Our target is the DRBM domain-containing protein from the fungus Tulasnella calospora, and we want a small protein that holds on to it. Every structure and effect I describe is a structural model's prediction: likely, but not verified by experiment.

Target sequence: MEGQRFFMTMHNMQQKQIIMYREEQHERGPSNAPEWEIWIHVSAVNTTLGYNNIANQSFWQRASQKQQARDLVARQVLLALGVNPYEIQ
Starting design, a 93-residue minibinder: SENYSPEIKAEIKEILENQLSSIPEFIELEKGEDVSVEPSRNSTIQFFYQIKSDLKDDEGVDAEIFDEIAEEFKGASAQEMADILEKYLKKLQ

Computed backbone of the complex, before any changes:
């Protein structure tokens, strides 16, 4: 599932305690054609590792699939951290 | 080894393999002074719940395997987490 690589990268960074965040979800539109709005609220970044300090910043994205919306917002978070999301595994 | 379509099964395998590959870094966290693996384990448990929720909402798939893994992860050491992931990967063969 290629559409999850940014989210999986962001999750792996949280597992390593590089970043802390919480997610907020909103379902929009009619139930038979939902649009998902996913928010990521960053609470902390390990500042000793050289990442941009985006603590207390929030990011959001929308997509027709929840997984896609989450992956798009994860991309924004990675870029804000100063990470090239296309070069991270 | 379940009712999952081949595409969904491959997706679940990819997710579990990714999580298994992260275990060496969990072991490094356990070596750190005053560092607990518990926050990292808890975030992984929540990740599995999020993936299950995504599969249900986006694909209509009830991936109970993630509930089972999350339950087994509670209180697990880093090595136990690896053993659990390998067990479920074998079941998906």
């Amino acid at each position: 599932m290629e559409g999850q690589r940014f989210f999986m990268t962001m999750h792996n960074m949280q597992q390593k305690q590089i970043i802390m965040y919480r997610e907020e979800q909103h379902e929009r539109g009619p139930s038979n054609a939902p649009e998902w709005e996913i928010w990521i609220h960053v609470s902390a970044v390990n500042t000793t590792l050289g990442y941009n300090n985006i603590a207390n910043q929030s990011f959001w994205q929308r997509a027709s699939q929840k997984q896609q919306a989450r992956d798009l917002v994860a991309r924004q978070v990675l870029l804000a951290l100063g990470v090239n999301p296309y070069e991270i595994q | 080894s379940e009712n999952y379509s081949p595409e969904i099964k491959a997706e679940i395998k990819e997710i579990l393999e990714n999580q298994l590959s992260s275990i060496p870094e969990f072991i490094e966290l356990e070596k750190g002074e005053d560092v607990s693996v518990e926050p990292s384990r808890n975030s992984t448990i929540q990740f599995f719940y999020q993936i299950k929720s995504d599969l249900k909402d986006d694909e209509g798939v009830d991936a109970e395997i993630f509930d089972e893994i999350a339950e087994e992860f509670k209180g697990a050491s880093a090595q136990e987490m690896a053993d659990i992931l390998e067990k479920y990967l074998k079941k998906l063969q």

Let's see how the binder sits. Two of its helices do most of the work. On helix 1, E11 hydrogen-bonds to the target's Q4 and Q67, E14 to the backbone of M1, and Q19 to H11, N12 and Q15, while E25 pairs with the positive K16. On helix 2, F47 lies against F7, M8 and H11. Further along, D54, D57 and D58 gather around K66, with R70 also in reach of D54.

This is our first parent sequence. A variant replaces it only if it is predicted to bind better.

## F47T

We begin in the middle of helix 2. F47 packs against the target's F7, M8 and H11, and the mutation puts a small, polar threonine there. What would you expect?

The predicted effect is strongly negative, and the parent sequence stays. The model finds no reliable placement for T47. Threonine probably offers too little greasy surface for this patch.

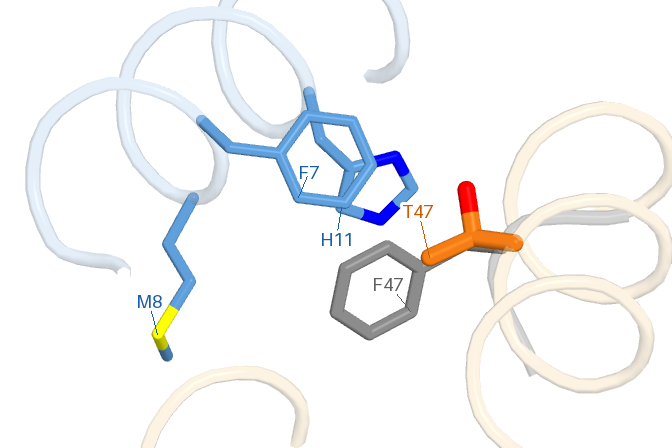
The binder's F47 (gray) and its replacement T47 (orange), laid onto the parent's pose, with the target's F7, M8 and H11 in blue. Here and below, any dashes link polar atoms that lie close in one sampled model; a bond that most other predictions lack is treated as absent in the text.

## N18E

Over to helix 1, where N18 rests on the target's M8. The mutation brings in glutamate, which is longer and negatively charged.

This is predicted to weaken binding by a wide margin, so we keep the parent sequence. E18 has no trustworthy position in the model. A longer, charged side chain is likely a poor neighbor for an oily methionine.

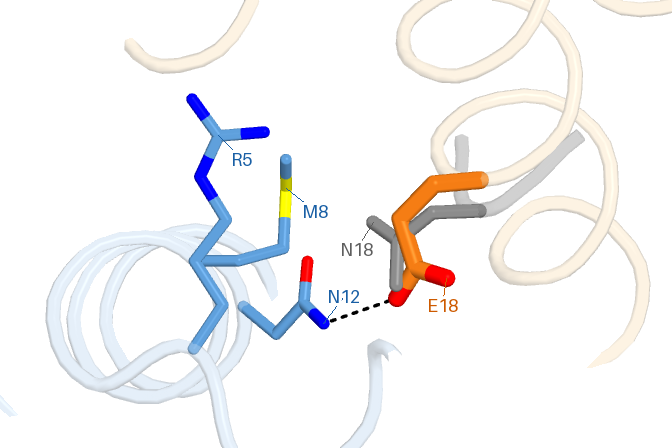
N18E, with the target's R5, M8 and N12.

## T44I

T44 on helix 2 hydrogen-bonds to the target's Q15. Isoleucine is greasier and somewhat larger, and it cannot make that bond through its side chain.

The model predicts a plain loss, and the parent sequence is unchanged. I44 still leans on Q15, but the hydrogen bond is gone, as is the one between the binder's Q50 and the target's E23. Losing polar partners may be what costs here.

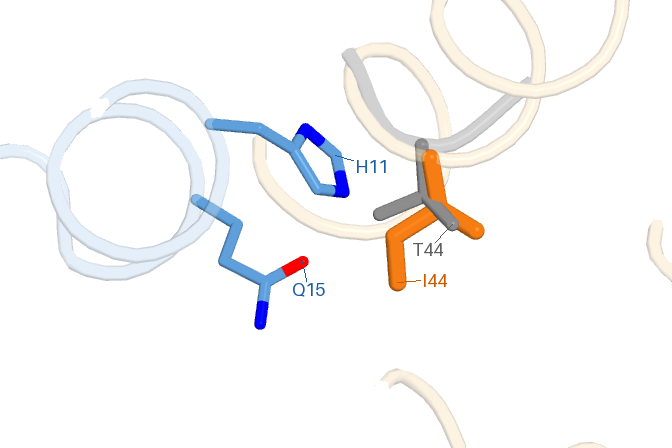
T44I, with the target's H11 and Q15.

## D57W

D57 forms a salt bridge with the target's K66 and also touches W36. The mutation trades this small acid for a large, neutral tryptophan.

Binding is predicted to diminish severely; the parent sequence holds. W57 cannot be placed with any certainty. The likeliest reason is the lost negative charge opposite K66, though tryptophan's bulk may add to it.

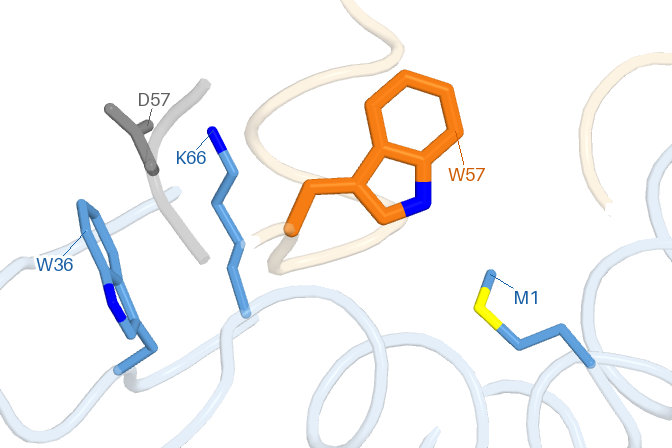
D57W, laid onto the parent's pose, with the target's M1, W36 and K66.

## P39I

At the start of helix 2, P39 only grazes the target's Q17. The mutation replaces it with isoleucine, another nonpolar residue.

The predicted effect is positive, and P39I joins the parent sequence. I39 now packs against Q17, L29 settles on K16, and V35 touches both. The salt bridge from D54 to K66 drops out, so the gain isn't free. Presumably the added nonpolar contact outweighs that loss.

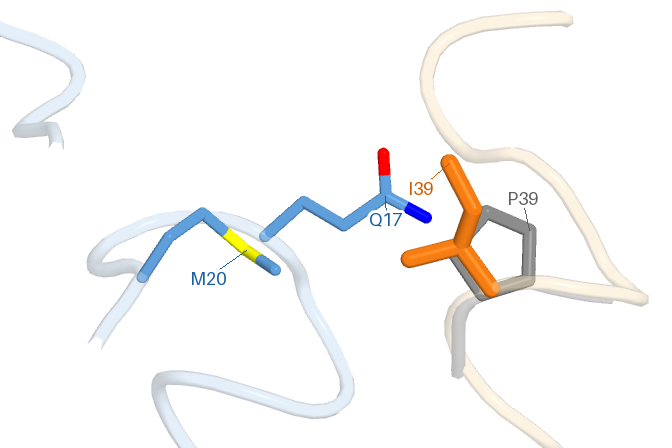
P39I, with the target's Q17 and M20.

## N18Q with D58S

Two mutations arrive together. N18 packs on the target's M8 and now hydrogen-bonds to N12. D58 lies against Q65 and K66, and its side chain hydrogen-bonds to the backbone of K66 and Q67. Glutamine is one carbon longer than asparagine; serine is smaller than aspartate and uncharged.

A large predicted loss follows, and neither mutation is kept. Neither new residue has a dependable pose. Removing an acid beside K66 could plausibly hurt, but the pair can't be separated.

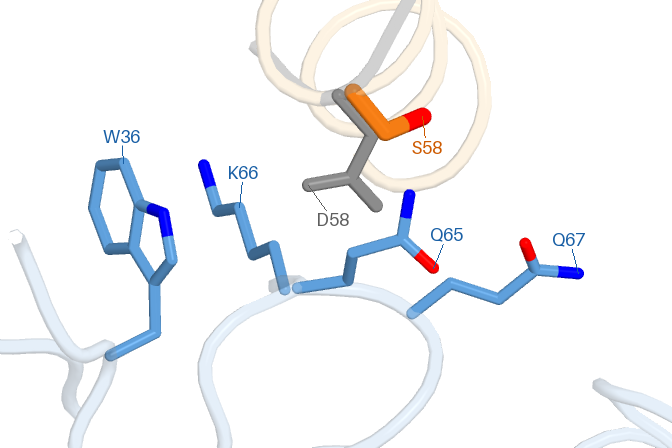
D58S, laid onto the parent's pose, with the target's W36, Q65, K66 and Q67.

## S53L

S53 is a small residue with one clear job, a hydrogen bond to the target's K66. Leucine is bigger and entirely nonpolar.

The variant is predicted to weaken binding greatly, and we stay with the parent sequence. The model can't settle L53 against the target. A greasy side chain has no polar group to offer a charged lysine, which probably accounts for part of the loss.

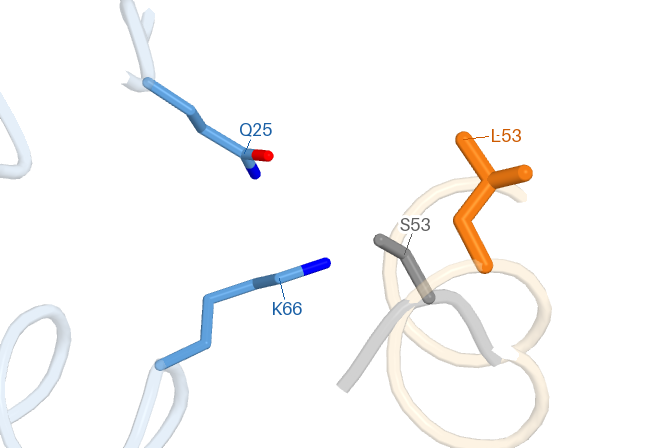
S53L, with the target's Q25 and K66.

## S40G

S40 looks busy: its side chain hydrogen-bonds to Q17 and to the backbone of Q15, and it packs on Q15 too. Glycine has no side chain to do any of this. Place your bets.

The mutation is predicted to strengthen binding, and G40 enters the parent sequence. G40 itself hardly meets Q15 or Q17, but F26 now packs on Q15 and I39 reaches M20. Perhaps the smaller residue lets its neighbors settle closer.

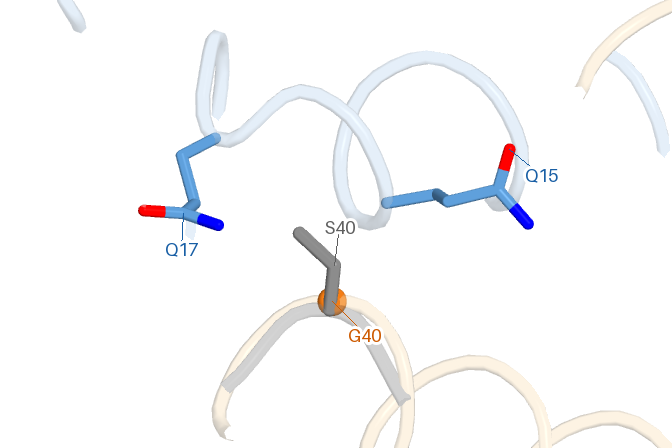
S40G, with the target's Q15 and Q17.

## I23S with Q50W

Again a pair. I23 has only a marginal contact with the target's Q15. Q50 packs on F7 and R70 and hydrogen-bonds to E23. Serine is smaller and polar; tryptophan is large and aromatic.

Together they bring a large predicted loss, so the parent sequence remains. W50 touches F7, Y21 and E23 but gives up the hydrogen bond and R70. S23 has no stable partner, and I39 lets go of M20. Which mutation matters more, we can't say.

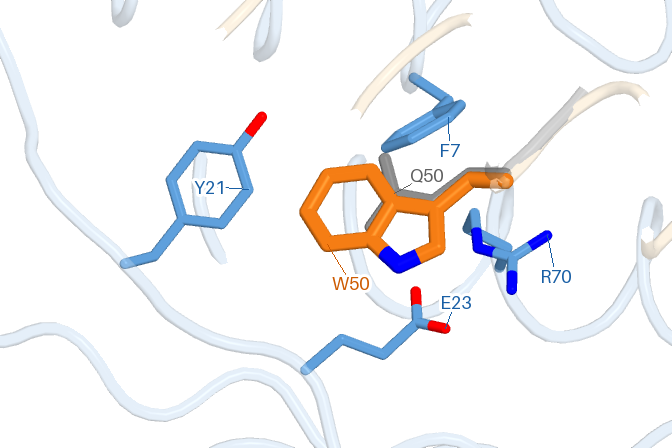
Q50W, with the target's F7, Y21, E23 and R70.

## E11D with D58K

E11 hydrogen-bonds to the target's Q4, and D58 keeps its place beside Q65, K66 and Q67. Aspartate shortens the first side chain; lysine reverses the charge of the second.

Binding is predicted to diminish sharply, and both mutations are dropped. D11 loses Q4, and K58 has only faint contact with E2 and Q67. Nearby, D54 loses its packing on K66, and D57 its packing on W36. A positive charge next to K66 would be expected to repel, though E11D may contribute.

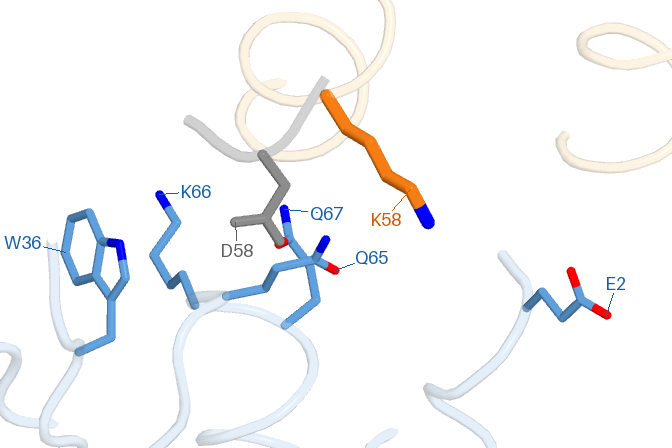
D58K, with the target's E2, W36, Q65, K66 and Q67.

## I51M

I51 packs against the target's F7. Methionine is also nonpolar, but longer and more flexible.

We get a predicted loss, and I51 stays. M51 keeps F7 and even adds Q4, yet E11 loses its hydrogen bond to Q4, E14 its packing on M1, and S53 its hydrogen bond to K66. The longer side chain may disturb its neighbors more than its own new contact repays.

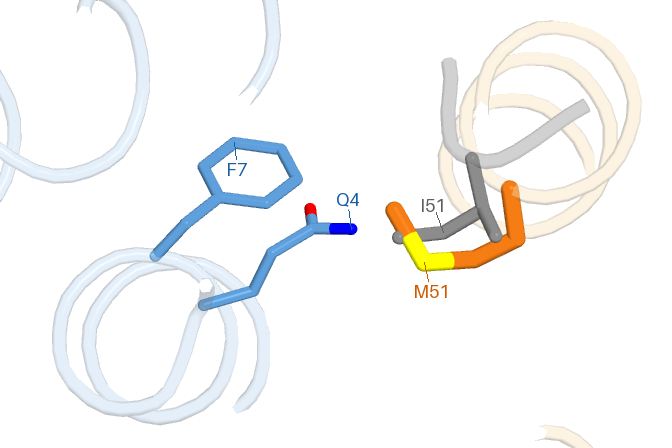
I51M, with the target's Q4 and F7.

## F47T, revisited

The parent sequence has changed since we first tried this mutation, so here it is again. F47 still packs on F7, M8 and H11.

The predicted effect is again strongly negative, and F47 remains. This time T47 does have a clear position, with a hydrogen bond to H11 and packing on F7 and H11, but M8 is lost. One polar bond seems a poor exchange for a whole aromatic ring.

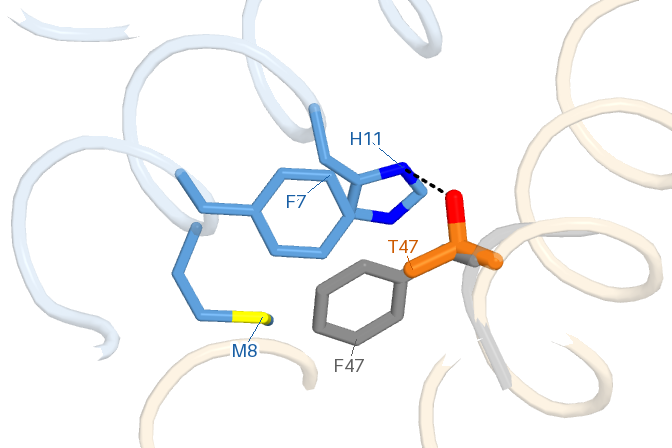
F47T in the newer parent, with the target's F7, M8 and H11.

## E11Q with E59Y

E11 hydrogen-bonds to the target's Q4, while E59 just skims Q65. Both mutations remove a negative charge: glutamine is nearly the same size as glutamate, and tyrosine brings a ring with a hydroxyl.

The pair is predicted to boost binding, and both mutations join the parent sequence. Q11 bonds to Q4 and Q67, Y59 also bonds to Q67, and E14 gains packing on M8. Neutral polar groups plausibly suit these glutamines, but the credit belongs to the pair.

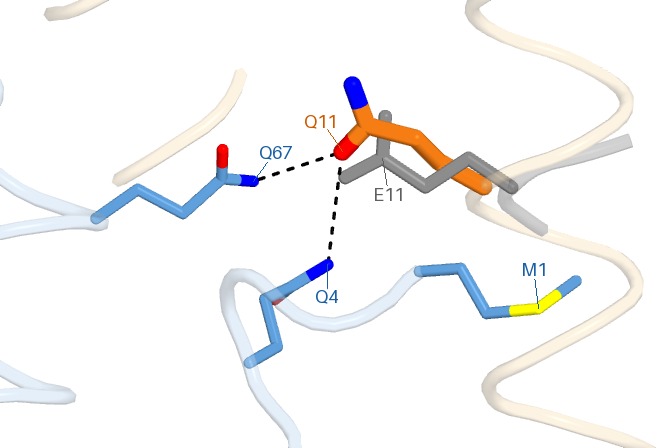
E11Q, with the target's M1, Q4 and Q67.

## D54P

D54 packs on K66 and Q67 and forms a salt bridge with R70. Proline carries no charge, and it is generally a poor fit within a helix.

A large loss is predicted, and the parent sequence stands. P54 gets no credible placement. The missing charge and a strained helix are both reasonable suspects.

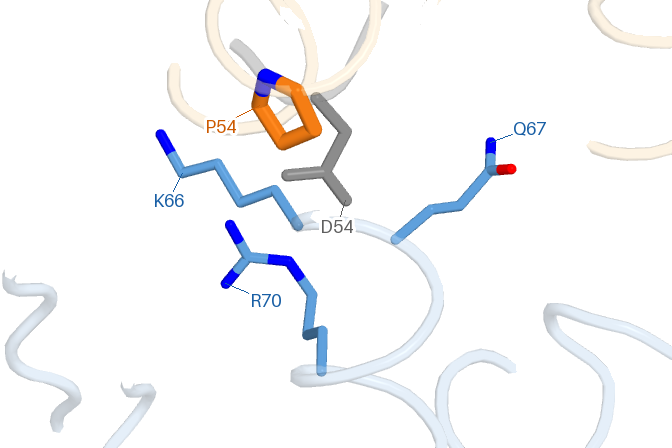
D54P, laid onto the parent's pose, with the target's K66, Q67 and R70.

## T44H

Back to T44, which hydrogen-bonds to Q15 and now packs on H11. Unlike isoleucine, histidine can still form hydrogen bonds, but its ring is much larger than threonine's side chain.

Binding is predicted to weaken heavily; T44 is retained. The model offers no firm pose for H44. Since polarity is kept, size is the likelier problem.

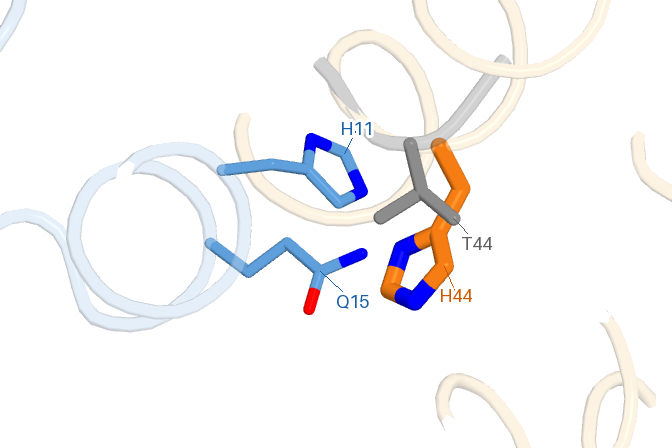
T44H, with the target's H11 and Q15.

## E14F

E14 hydrogen-bonds to the backbone of M1 and packs on M1 and M8. Phenylalanine gives up the charge and the hydrogen bond for an aromatic ring.

The predicted effect is close to neutral, so the parent sequence keeps E14. F14 still packs on both methionines. Its greasy ring may roughly make up for the lost bond.

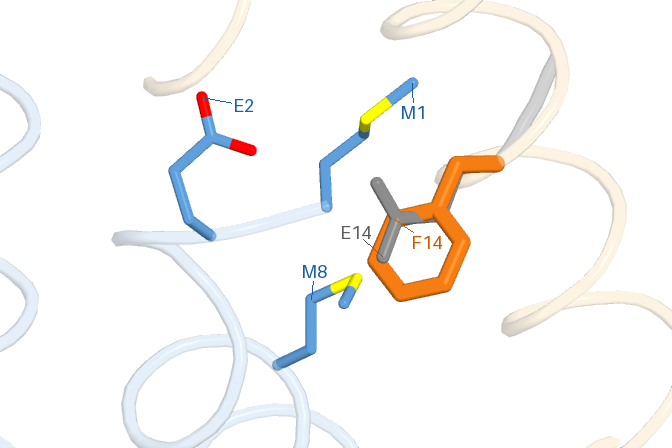
E14F, with the target's M1, E2 and M8.

## Q19L with Q50R

Q19 hydrogen-bonds to H11, N12 and Q15. Q50 packs on F7 and R70 and hydrogen-bonds to E23. Leucine is nonpolar; arginine is long and positive.

The pair brings a large predicted loss and is set aside. L19 packs on M8 but makes none of the old hydrogen bonds. R50 gains a salt bridge with E23, yet sits near the like-charged R70. Either change could be harmful, and the contacts don't tell us which dominates.

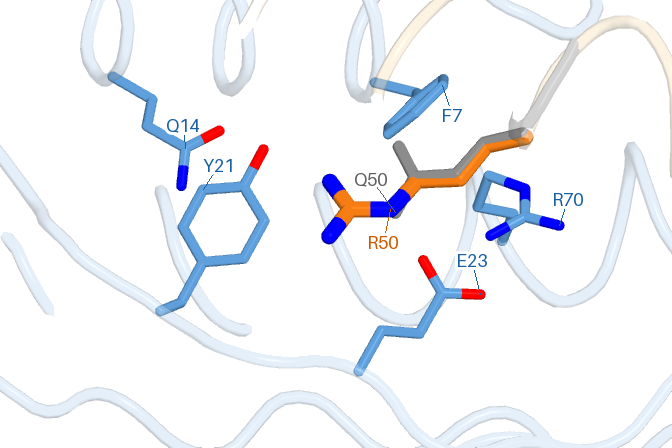
Q50R, with the target's F7, Q14, Y21, E23 and R70.

## G40A

G40 lies close to Q15 and Q17 with little real contact. Alanine adds just one methyl group.

Even so, a loss is predicted, and glycine stays. A40 is only marginally near Q15, S22 loses its contacts with N12, and L29 comes away from K16. Even a small side chain may be too much here.

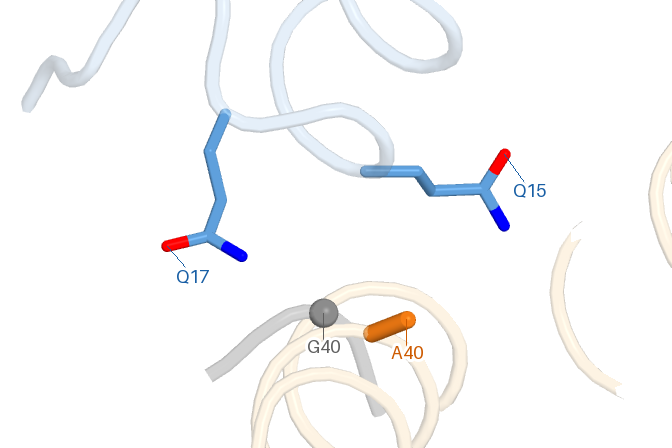
G40A, with the target's Q15 and Q17.

## Where we end up

The best design is the last parent sequence, carrying P39I, S40G, E11Q and E59Y. Its predicted gain over the starting design is large, and the model is confident of its interface.

Final design: SENYSPEIKAQIKEILENQLSSIPEFIELEKGEDVSVEIGRNSTIQFFYQIKSDLKDDYGVDAEIFDEIAEEFKGASAQEMADILEKYLKKLQ

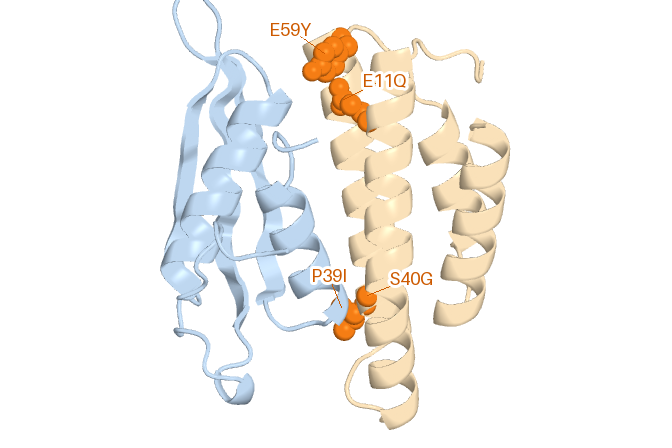
The whole final complex, target in pale blue and binder in pale orange, with the side chains that differ from the start as orange spheres.

## What this target wants from a binder

The predictions favor an aromatic anchor at position 47, against F7, M8 and H11; threonine fails there twice. Beside it, I51 suits F7 better than methionine does.

Around K66 and R70, they favor acids. Replacing D54 or D57 is costly, and both changes at D58 go badly, though each came with a second mutation. S53 should stay small and polar.

Near Q15, keep T44: greasy isoleucine and bulky histidine both lose. At the start of helix 2, isoleucine at 39 beats proline, and glycine at 40 beats both serine and alanine.

On helix 1, glutamate at N18 is to be avoided, while position 14 accepts either glutamate or phenylalanine. Neutral, hydrogen-bonding residues at 11 and 59 look good as a pair. Q19 and Q50 seem worth keeping for their polar contacts, but they were only changed alongside other mutations, so hold that advice loosely.